# Designing a minibinder against tRNA pseudouridine synthase B

The target is tRNA pseudouridine synthase B (TruB) from Eubacteriales, the enzyme that makes the conserved pseudouridine in the T loop of transfer RNAs. The chosen site poses a mixed chemical problem. Part of it is greasy, built from methionine, phenylalanine, leucine and isoleucine; part is a polar loop rich in backbone groups; and charged side chains of both signs are scattered around the two. A binder has to bury nonpolar surface without leaving any of those charges or polar groups badly matched.

Every structure and every effect on binding described here was computed from models, and none has been tested by experiment.

Target sequence: MINGVINVYKEPGFTSHDVVAKLRGILKQKKIGHMGTLDPNAVGVLPVCLGKATKLCDILSEKDKTYNATLLLGLDTDTQDTSGEVISKADTDSIMELSEDKVFETIKSYIGDYDQIPPMFSAIKIGGEKLYNLARRGEVIERPARHCRIIDITVTKMELPRVDLHVTCSKGTYIRTLCHDIGKDLGVGGCMEKLVRTKVERFSVEDSITLKQIEEFRDNNTLEDYITPVDEMLENYSKCMVSKGAEKLVYNGNIFTSGNTFLKMNHEDGQIVRVYTSEGEFIGLYKFNSEKQIYKPVKMFL

The starting binder was an 82-residue helical minibinder.

Starting design: RRFRFDDYSFFAFDLFEYILSRNIKLSSFEFDRLFDFFEDELDFDEREELYEAYDDLRENGYSDDGFKKLIRLLARILRRHR

A model of the two together, with the target as the first chain:
Amino acid sequence: MINGVINVYKEPGFTSHDVVAKLRGILKQKKIGHMGTLDPNAVGVLPVCLGKATKLCDILSEKDKTYNATLLLGLDTDTQDTSGEVISKADTDSIMELSEDKVFETIKSYIGDYDQIPPMFSAIKIGGEKLYNLARRGEVIERPARHCRIIDITVTKMELPRVDLHVTCSKGTYIRTLCHDIGKDLGVGGCMEKLVRTKVERFSVEDSITLKQIEEFRDNNTLEDYITPVDEMLENYSKCMVSKGAEKLVYNGNIFTSGNTFLKMNHEDGQIVRVYTSEGEFIGLYKFNSEKQIYKPVKMFL
Amino acid sequence: RRFRFDDYSFFAFDLFEYILSRNIKLSSFEFDRLFDFFEDELDFDEREELYEAYDDLRENGYSDDGFKKLIRLLARILRRHR
């Protein structure tokens, strides 16, 4: 079984789940998961957890994401991207009369705390019918905002009606809704035309590999070079090796004492450490209690 | 625990259960887009259970038993977050 995180480039036309399903066939293993959906029409970084690393998916899902997006001004759609039905379209003159300074200022004003109302109902169609037409009781319900944080936005290119954005944001941020809200504030409408996820955690789009490349690397026995080991993903925690006599304790997820460590350690109360056997096998994360001089399991990677 | 479902996540989850109770067949794209609205509220095991149940439903031709299994799974997951 292959264990670790692989930086997949998700191609257009695949769901994030489709990528996982194909990898199960390619790698001949079932224990594979991704850390958060990337829209089927979007491309870019999709970190995929393999084997024991699937316990890292929750940690990765919490991380900030970086995107390159194309904002198309003057077009408002029900999905808030160009795949949707047009709600309104501004006159070309209205768009071309926008001050570039006003566009920059409006976009920059989103840096910080930001509440979104994503287009849940209108973004999804079942059999050609919008979901809200299928809604349980047909009642109009005010949609609450979702809180998110825009860490940074830069405009990388402005050729109206198109504005290219580089956005770093918290989890759960909808870039298509950001595009919509910018267009609304500018008075001309807006939607998302293109989306590339360029970074999640340490994984950049430049270092990502396609499913086809994964097959090739599997076939030539070089795939291991593209897999980040589980314990390397946790390198912010220091190492702790247990003595040979304590190995059965940690293999069973049991508490061990400071007397069970291979070398004398000077850990602080509450410190989390990566625990290894004397042979160097990574076991999991343990938390030190200085009063009791014990290490208690936090998360096992067996 | 981080928190219970936010209002959008809860409504998306509830709408998903409604769609399934009507034996409406979701394509992989439709499932993925709806799942996106509440997946951040789920842990890895819960996400995996839902994906496996959906895959079984789809691969077995959207049987009535497949829909019931997925609906019961949704109910169990919601209880864990209440």

In its model, helix 1 lay along the target's Met120, Phe121 and Leu131. Helix 2 crossed the loops around Thr15 and Thr37, and helix 3 sat near His17, Arg24 and Asp58. Each variant below was compared with the working design, meaning the best one so far.

## Y8D + D32M + L34R

Looking at Y8D + D32M + L34R, one change in helix 1 and two in helix 2, the predicted verdict was strongly unfavorable, and the working design stayed as it was. Tyr8 had rested against the target's Pro118, Met120, Arg143, Pro144 and Arg146, Asp32 against Thr15, and Leu34 against Ile124. The variant's placement was too uncertain to read new contacts. One plausible factor is that Arg34 put a charge where a nonpolar side chain had met Ile124, but the three changes cannot be separated.

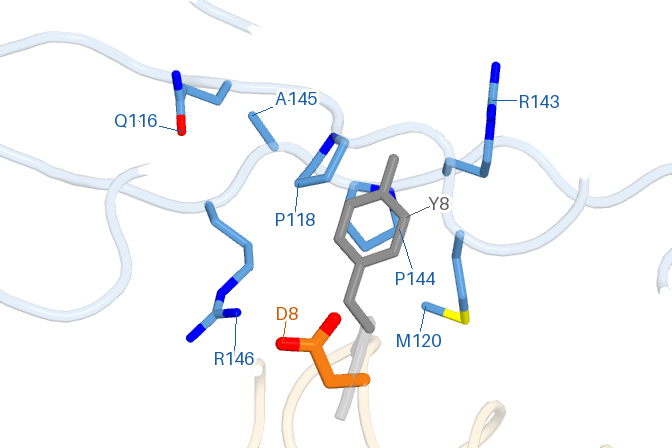
Close-up of Y8D laid onto the earlier design's pose, with the old side chain gray, the new one orange and target residues, including Pro118, Met120, Arg143 and Arg146, blue. Dashes in these pictures mark polar contacts in a single prediction; the text follows the consensus of the predictions, so the two can differ.

## Y8H

In terms of binding the target, Y8H alone presumably left the binder on par with the working design, so it was not carried forward. His8 kept Tyr8's contacts with the target's Pro118 and Arg146 but lost those with Met120, Arg143 and Pro144. Histidine is a smaller, more polar ring, and the contacts it kept may have been enough to offset the lost surface.

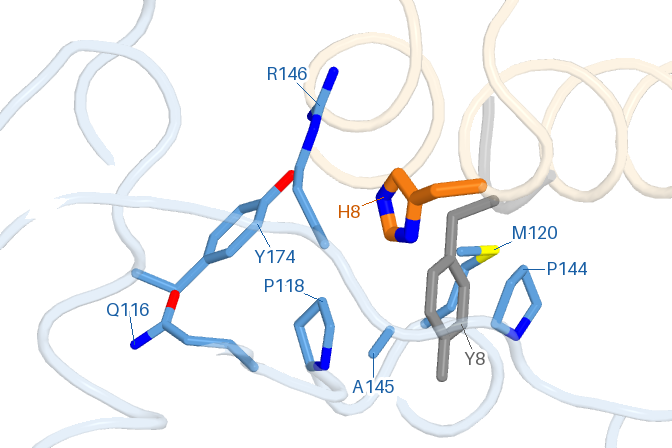
Close-up of Y8H near the target's Pro118, Met120, Pro144, Arg146 and Tyr174.

## Y51F

With Y51F in helix 3, the binder was predicted to bind the target as readily as before, and the change was not kept. Tyr51 had lain against the target's His17 and hydrogen-bonded to His34. Phe51 held the first contact and, lacking a hydroxyl, gave up the second. The aromatic ring probably mattered more here than the hydroxyl.

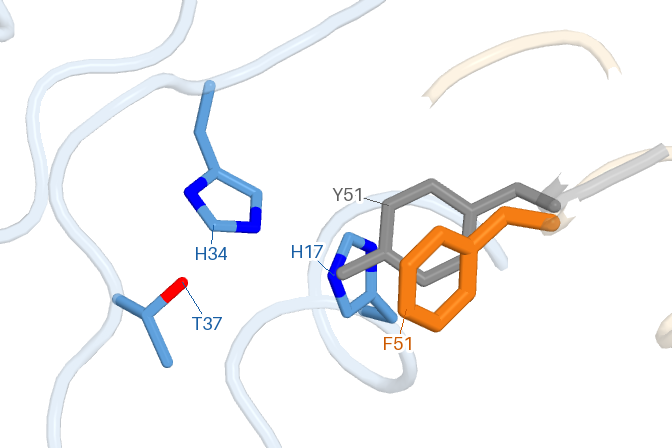
Close-up of Y51F near the target's His17, His34 and Thr37.

## D7P + Y18L + R47K

D7P + Y18L + R47K, two changes in helix 1 and one in helix 3, was computed to be unfavorable for binding, and the working design was retained. Asp7 had touched the target's Pro144, Tyr18 had covered Ala135, and Arg47 had formed a salt bridge with Asp58. The variant's interface could not be modelled with confidence. Lys47 keeps the positive charge, so a simple loss of charge does not explain the result, and the contacts do not show which change was responsible.

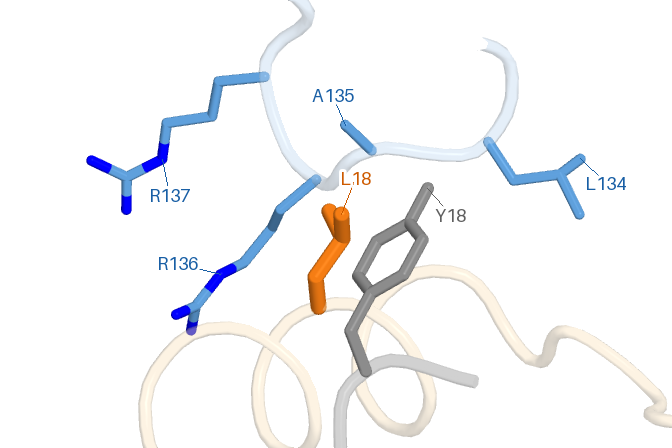
Close-up of Y18L laid onto the earlier design's pose, near the target's Leu134, Ala135, Arg136 and Arg137.

## D32E

Looking at D32E, a single change in helix 2, the predicted verdict was favorable by a large margin, and the variant became the working design. Asp32 had reached only the target's Thr15. Glu32 touched Thr15, Ser16 and Thr37, and its side chain hydrogen-bonded to the backbone of Ser16 and His17. Glutamate carries the same charge on a longer side chain, and that extra reach likely let it engage the polar loop.

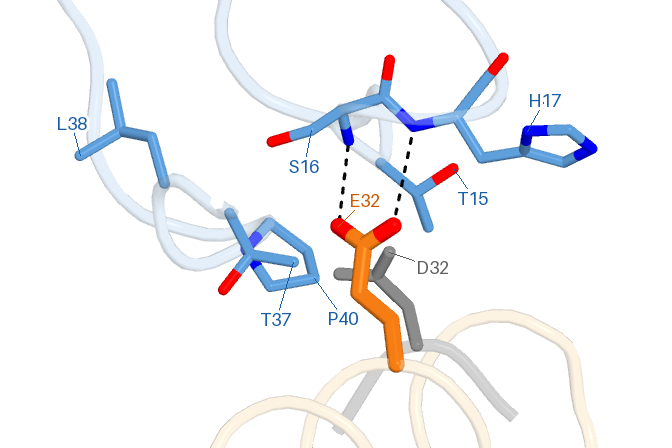
Close-up of D32E near the target's Thr15, Ser16, His17, Thr37 and Pro40.

## L34A + Y51F + R82Q

In terms of binding the target, L34A + Y51F + R82Q presumably made the binder clearly superior to the working design, which it replaced. In helix 2, Leu34 had met the target's Ala123, while the smaller Ala34 met Phe121. Phe51 kept the contact with His17, and residue 82, in the terminal loop, had no steady target contact before or after. Trimming Leu34 may have let the helices settle closer to the nonpolar patch, since Phe16 and Ile19 of the binder both gained contact with Phe121. The benefit still belongs to the set, not to any one change.

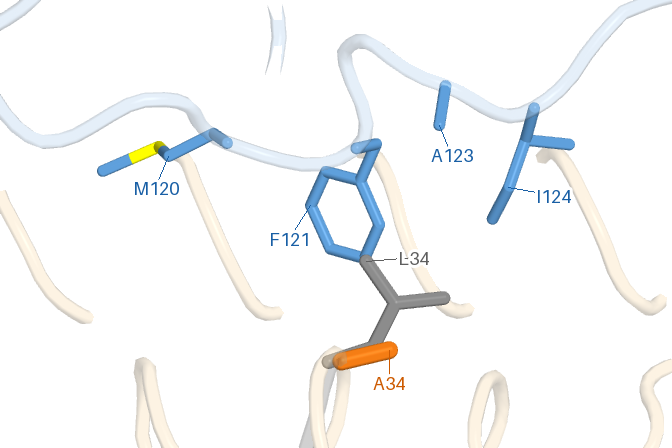
Close-up of L34A near the target's Met120, Phe121, Ala123 and Ile124.

## D7E + L15F + F29L

With D7E + L15F + F29L, the binder was predicted to bind the target far less readily, and none of these changes was carried forward. In helix 1, Glu7 rested on the target's Pro144, and Phe15 kept Leu15's contact with Phe121 while adding Tyr132 and Ala135. In helix 2, Phe29 had covered Gly13, Thr15 and Pro40, but Leu29 reached only Pro40. The loss of that aromatic surface may have contributed, though the combination does not isolate it.

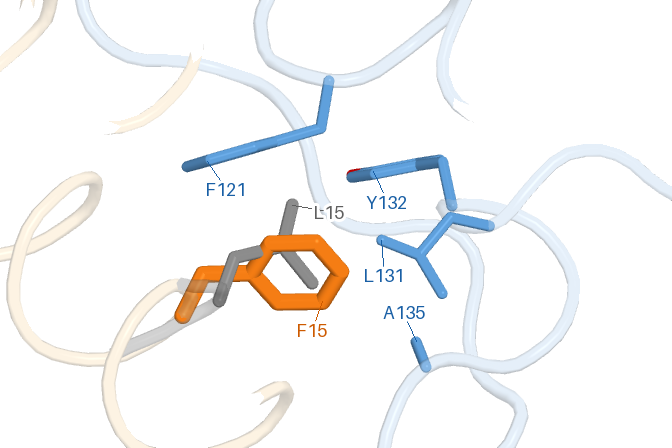
Close-up of L15F near the target's Phe121, Leu131, Tyr132 and Ala135.

## A12F + I19F + A34N

A12F + I19F + A34N was predicted to be unfavorable for binding, and the working design stood. In helix 1, Phe12 kept the target's Met120 and added Pro118, whereas Phe19 held Leu131 but lost Ile19's contacts with Phe121 and Ile124. In helix 2, Asn34 made only slight contact with Phe121, where Ala34 had been well seated. A polar amide facing a phenylalanine is a likely mismatch, but its share of the loss is unknown.

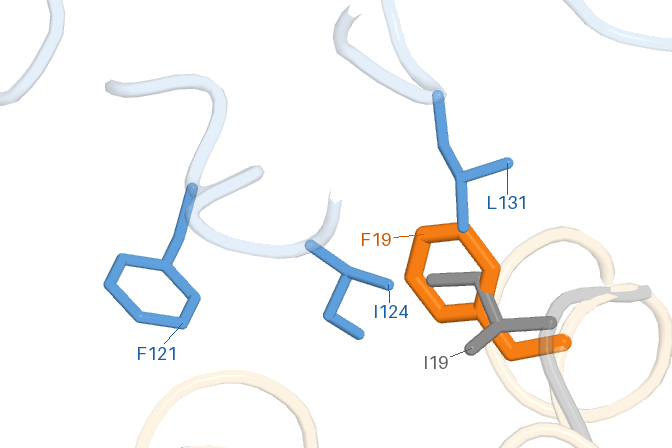
Close-up of I19F near the target's Phe121, Ile124 and Leu131.

## Y8H + E30Q + D36M

Looking at Y8H + E30Q + D36M, the predicted verdict was favorable by a plain margin, and the variant became the working design. In helix 1, His8 kept contact with the target's Pro118, Met120, Arg146 and Tyr174, and its side chain hydrogen-bonded to Tyr174 and to the backbone of Pro144. In helix 2, Gln30 only grazed Ala123 and Ile124, where Glu30 had made no steady contact. Met36 kept Asp36's contact with Thr37 and extended to Asp39. An uncharged side chain may suit the neighborhood of Asp39 better than an acid, but the gain cannot be assigned to one change.

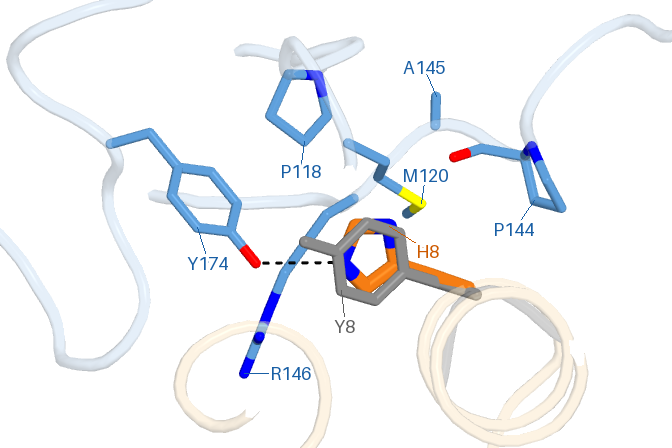
Close-up of Y8H near the target's Pro118, Met120, Pro144, Arg146 and Tyr174.

## D7P + F35Y + F37G

In terms of binding the target, D7P + F35Y + F37G presumably made a binder on par with the working design, and it was not adopted. Pro7 still touched the target's Pro144, and Tyr35, like Phe35, only brushed Thr37. The surprise lay at position 37 in helix 2: Phe37 had covered Pro118, Met120, Phe121 and Tyr174, while Gly37, with no side chain, retained only faint contact with Arg146 and Tyr174. Arg47 of the binder gained contacts with His34, but whether these made up for the lost surface is unclear.

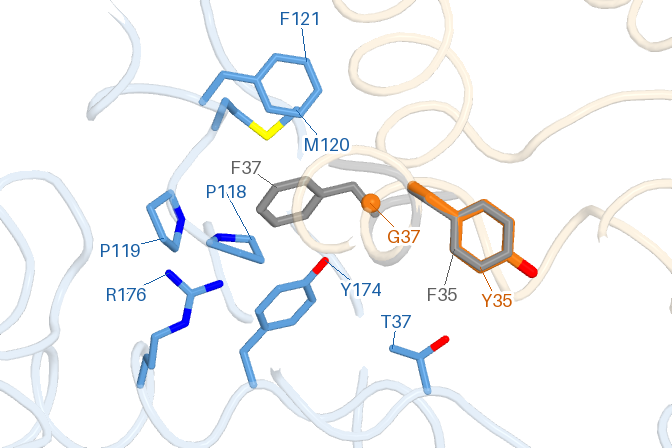
Close-up of F37G and F35Y near the target's Thr37, Pro118, Met120, Phe121 and Tyr174.

## F51Y

With F51Y, which restored the original tyrosine in helix 3, the binder was predicted to bind the target as before, and Phe51 was kept. Both side chains lay against the target's His17. The returning hydroxyl made no new contact in the model, which fits a position where the ring does most of the work.

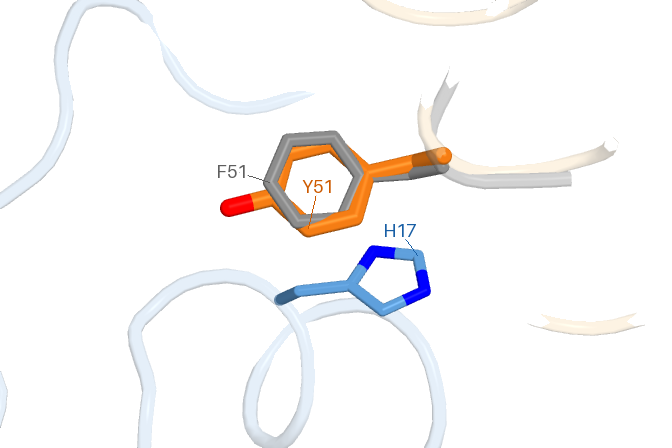
Close-up of F51Y near the target's His17.

## Y62F

Y62F, a change in a loop, was predicted to be neutral for binding and was not carried forward. Neither Tyr62 nor Phe62 had a steady contact with the target, so removing a hydroxyl there would be expected to matter little to the interface.

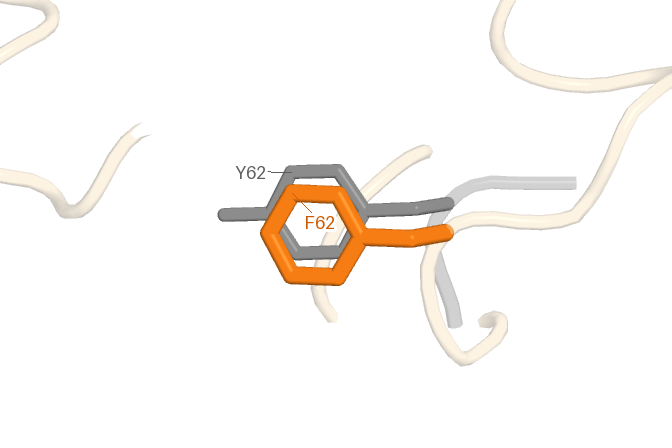
Close-up of Y62F, with no target residue close enough to be drawn.

## F35Y

Looking at F35Y on its own in helix 2, the predicted verdict was neutral, and the working design kept Phe35. Both rings made only marginal contact with the target's Thr37. The added hydroxyl found no modelled partner, which probably explains why so little changed.

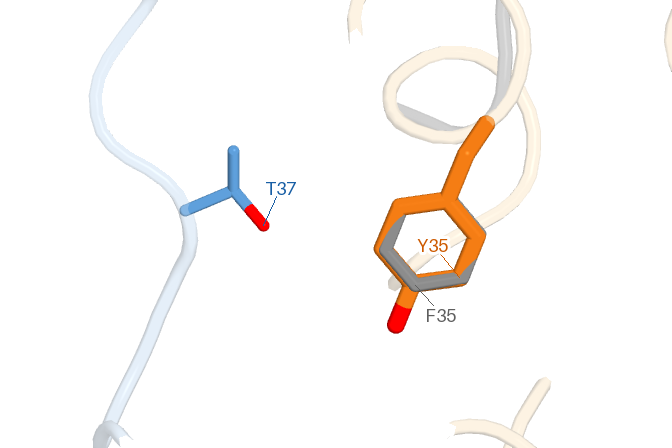
Close-up of F35Y near the target's Thr37.

## A12V + F16H + E52D

In terms of binding the target, A12V + F16H + E52D presumably made the binder far inferior to the working design, which was left unchanged. In helix 1, Ala12 had met the target's Met120 and Phe121, and Phe16 had met Phe121; Val12 and His16 held no steady target contact. In helix 3, Asp52 lost Glu52's slight contact with Lys30. Swapping Phe16 for a more polar ring probably weakened the nonpolar contact with Phe121, although the changes were not tested apart.

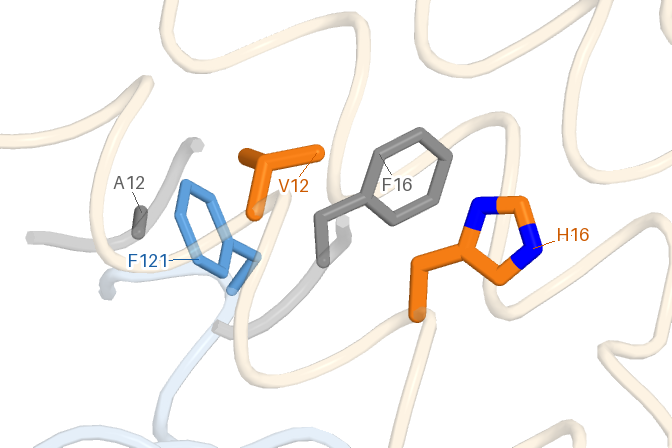
Close-up of A12V and F16H near the target's Phe121, with the old binder laid onto the new pose.

## E32W + A34G + E48N

With E32W + A34G + E48N, the binder was predicted to bind the target far less readily, and the working design was retained. In helix 2, Trp32 touched the target's Thr15 and His17 but lost Glu32's contacts with Ser16, Thr37 and Pro40, along with its hydrogen bonds to the loop backbone. Gly34 made only faint contact with Phe121, and in helix 3 Asn48 replaced a salt bridge to Arg24 with a hydrogen bond. The binder also shifted on the target. A bulky, uncharged ring probably could not stand in for the carboxylate at position 32, but the other two changes may have added to the loss.

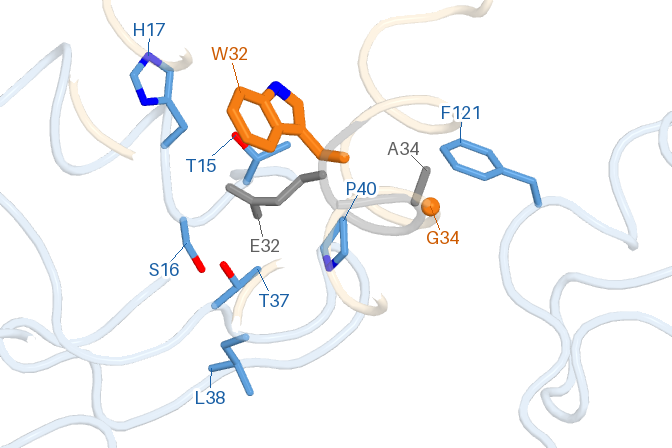
Close-up of E32W and A34G near the target's Thr15, Ser16, His17, Thr37, Pro40 and Phe121.

## The final design

The best design overall was the one reached with Y8H + E30Q + D36M, which also carried D32E and L34A + Y51F + R82Q. It was predicted to bind far better than the starting design, through a confidently modelled interface.

Final design: RRFRFDDHSFFAFDLFEYILSRNIKLSSFQFERAFMFFEDELDFDEREELFEAYDDLRENGYSDDGFKKLIRLLARILRRHQ

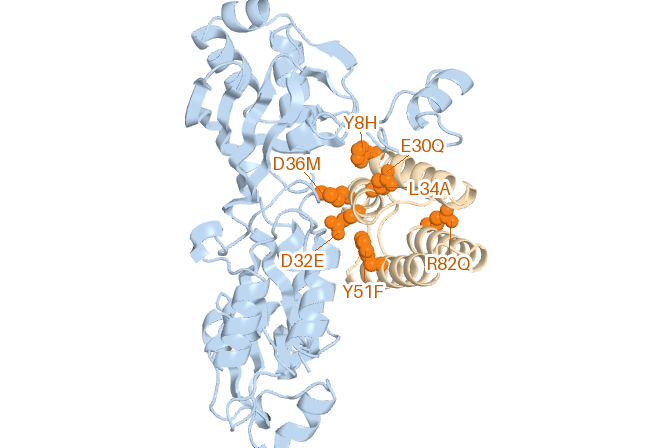
The whole final complex, with the target pale blue, the binder pale orange and the side chains that differ from the start shown as orange spheres.

## What this target wants from a binder

The clearest lesson concerns position 32, facing the loop from Thr15 to His17. The predictions favor glutamate, an acid long enough to hydrogen-bond to the loop's backbone. Aspartate was much weaker in a direct comparison, and methionine and tryptophan appeared only in combinations that fared far worse.

Against the target's Met120, Phe121, Ile124 and Leu131, the predictions favor a nonpolar face made by Ala12, Leu15, Phe16 and Ile19. Changes there came only in losing combinations, so the preference is likely but not isolated. Position 34, beside Phe121, seems to want a small nonpolar side chain: alanine came with a gain, while arginine, asparagine and glycine all came with losses. Phe37 covers much of the same patch, yet the variant with glycine there held its own, so its importance remains open.

Near the target's Pro118 and Arg146, position 8 accepts tyrosine or histidine. At position 51, an aromatic ring against His17 is enough, with or without a hydroxyl. Met36 beside Thr37 and Asp39 is promising but was tested only in company.

The final model also pairs charges: Arg33 with Asp39 and Asp81, Asp40 with Arg146, Arg47 with Asp58, and Glu48 with Arg24. Keeping these pairs is sensible, though no variant tested one alone. What the predictions advise against most is losing the acid at position 32, or placing polar or charged groups against the nonpolar patch. Changes at positions that scarcely meet the target, such as 35 and 62, are expected to alter little.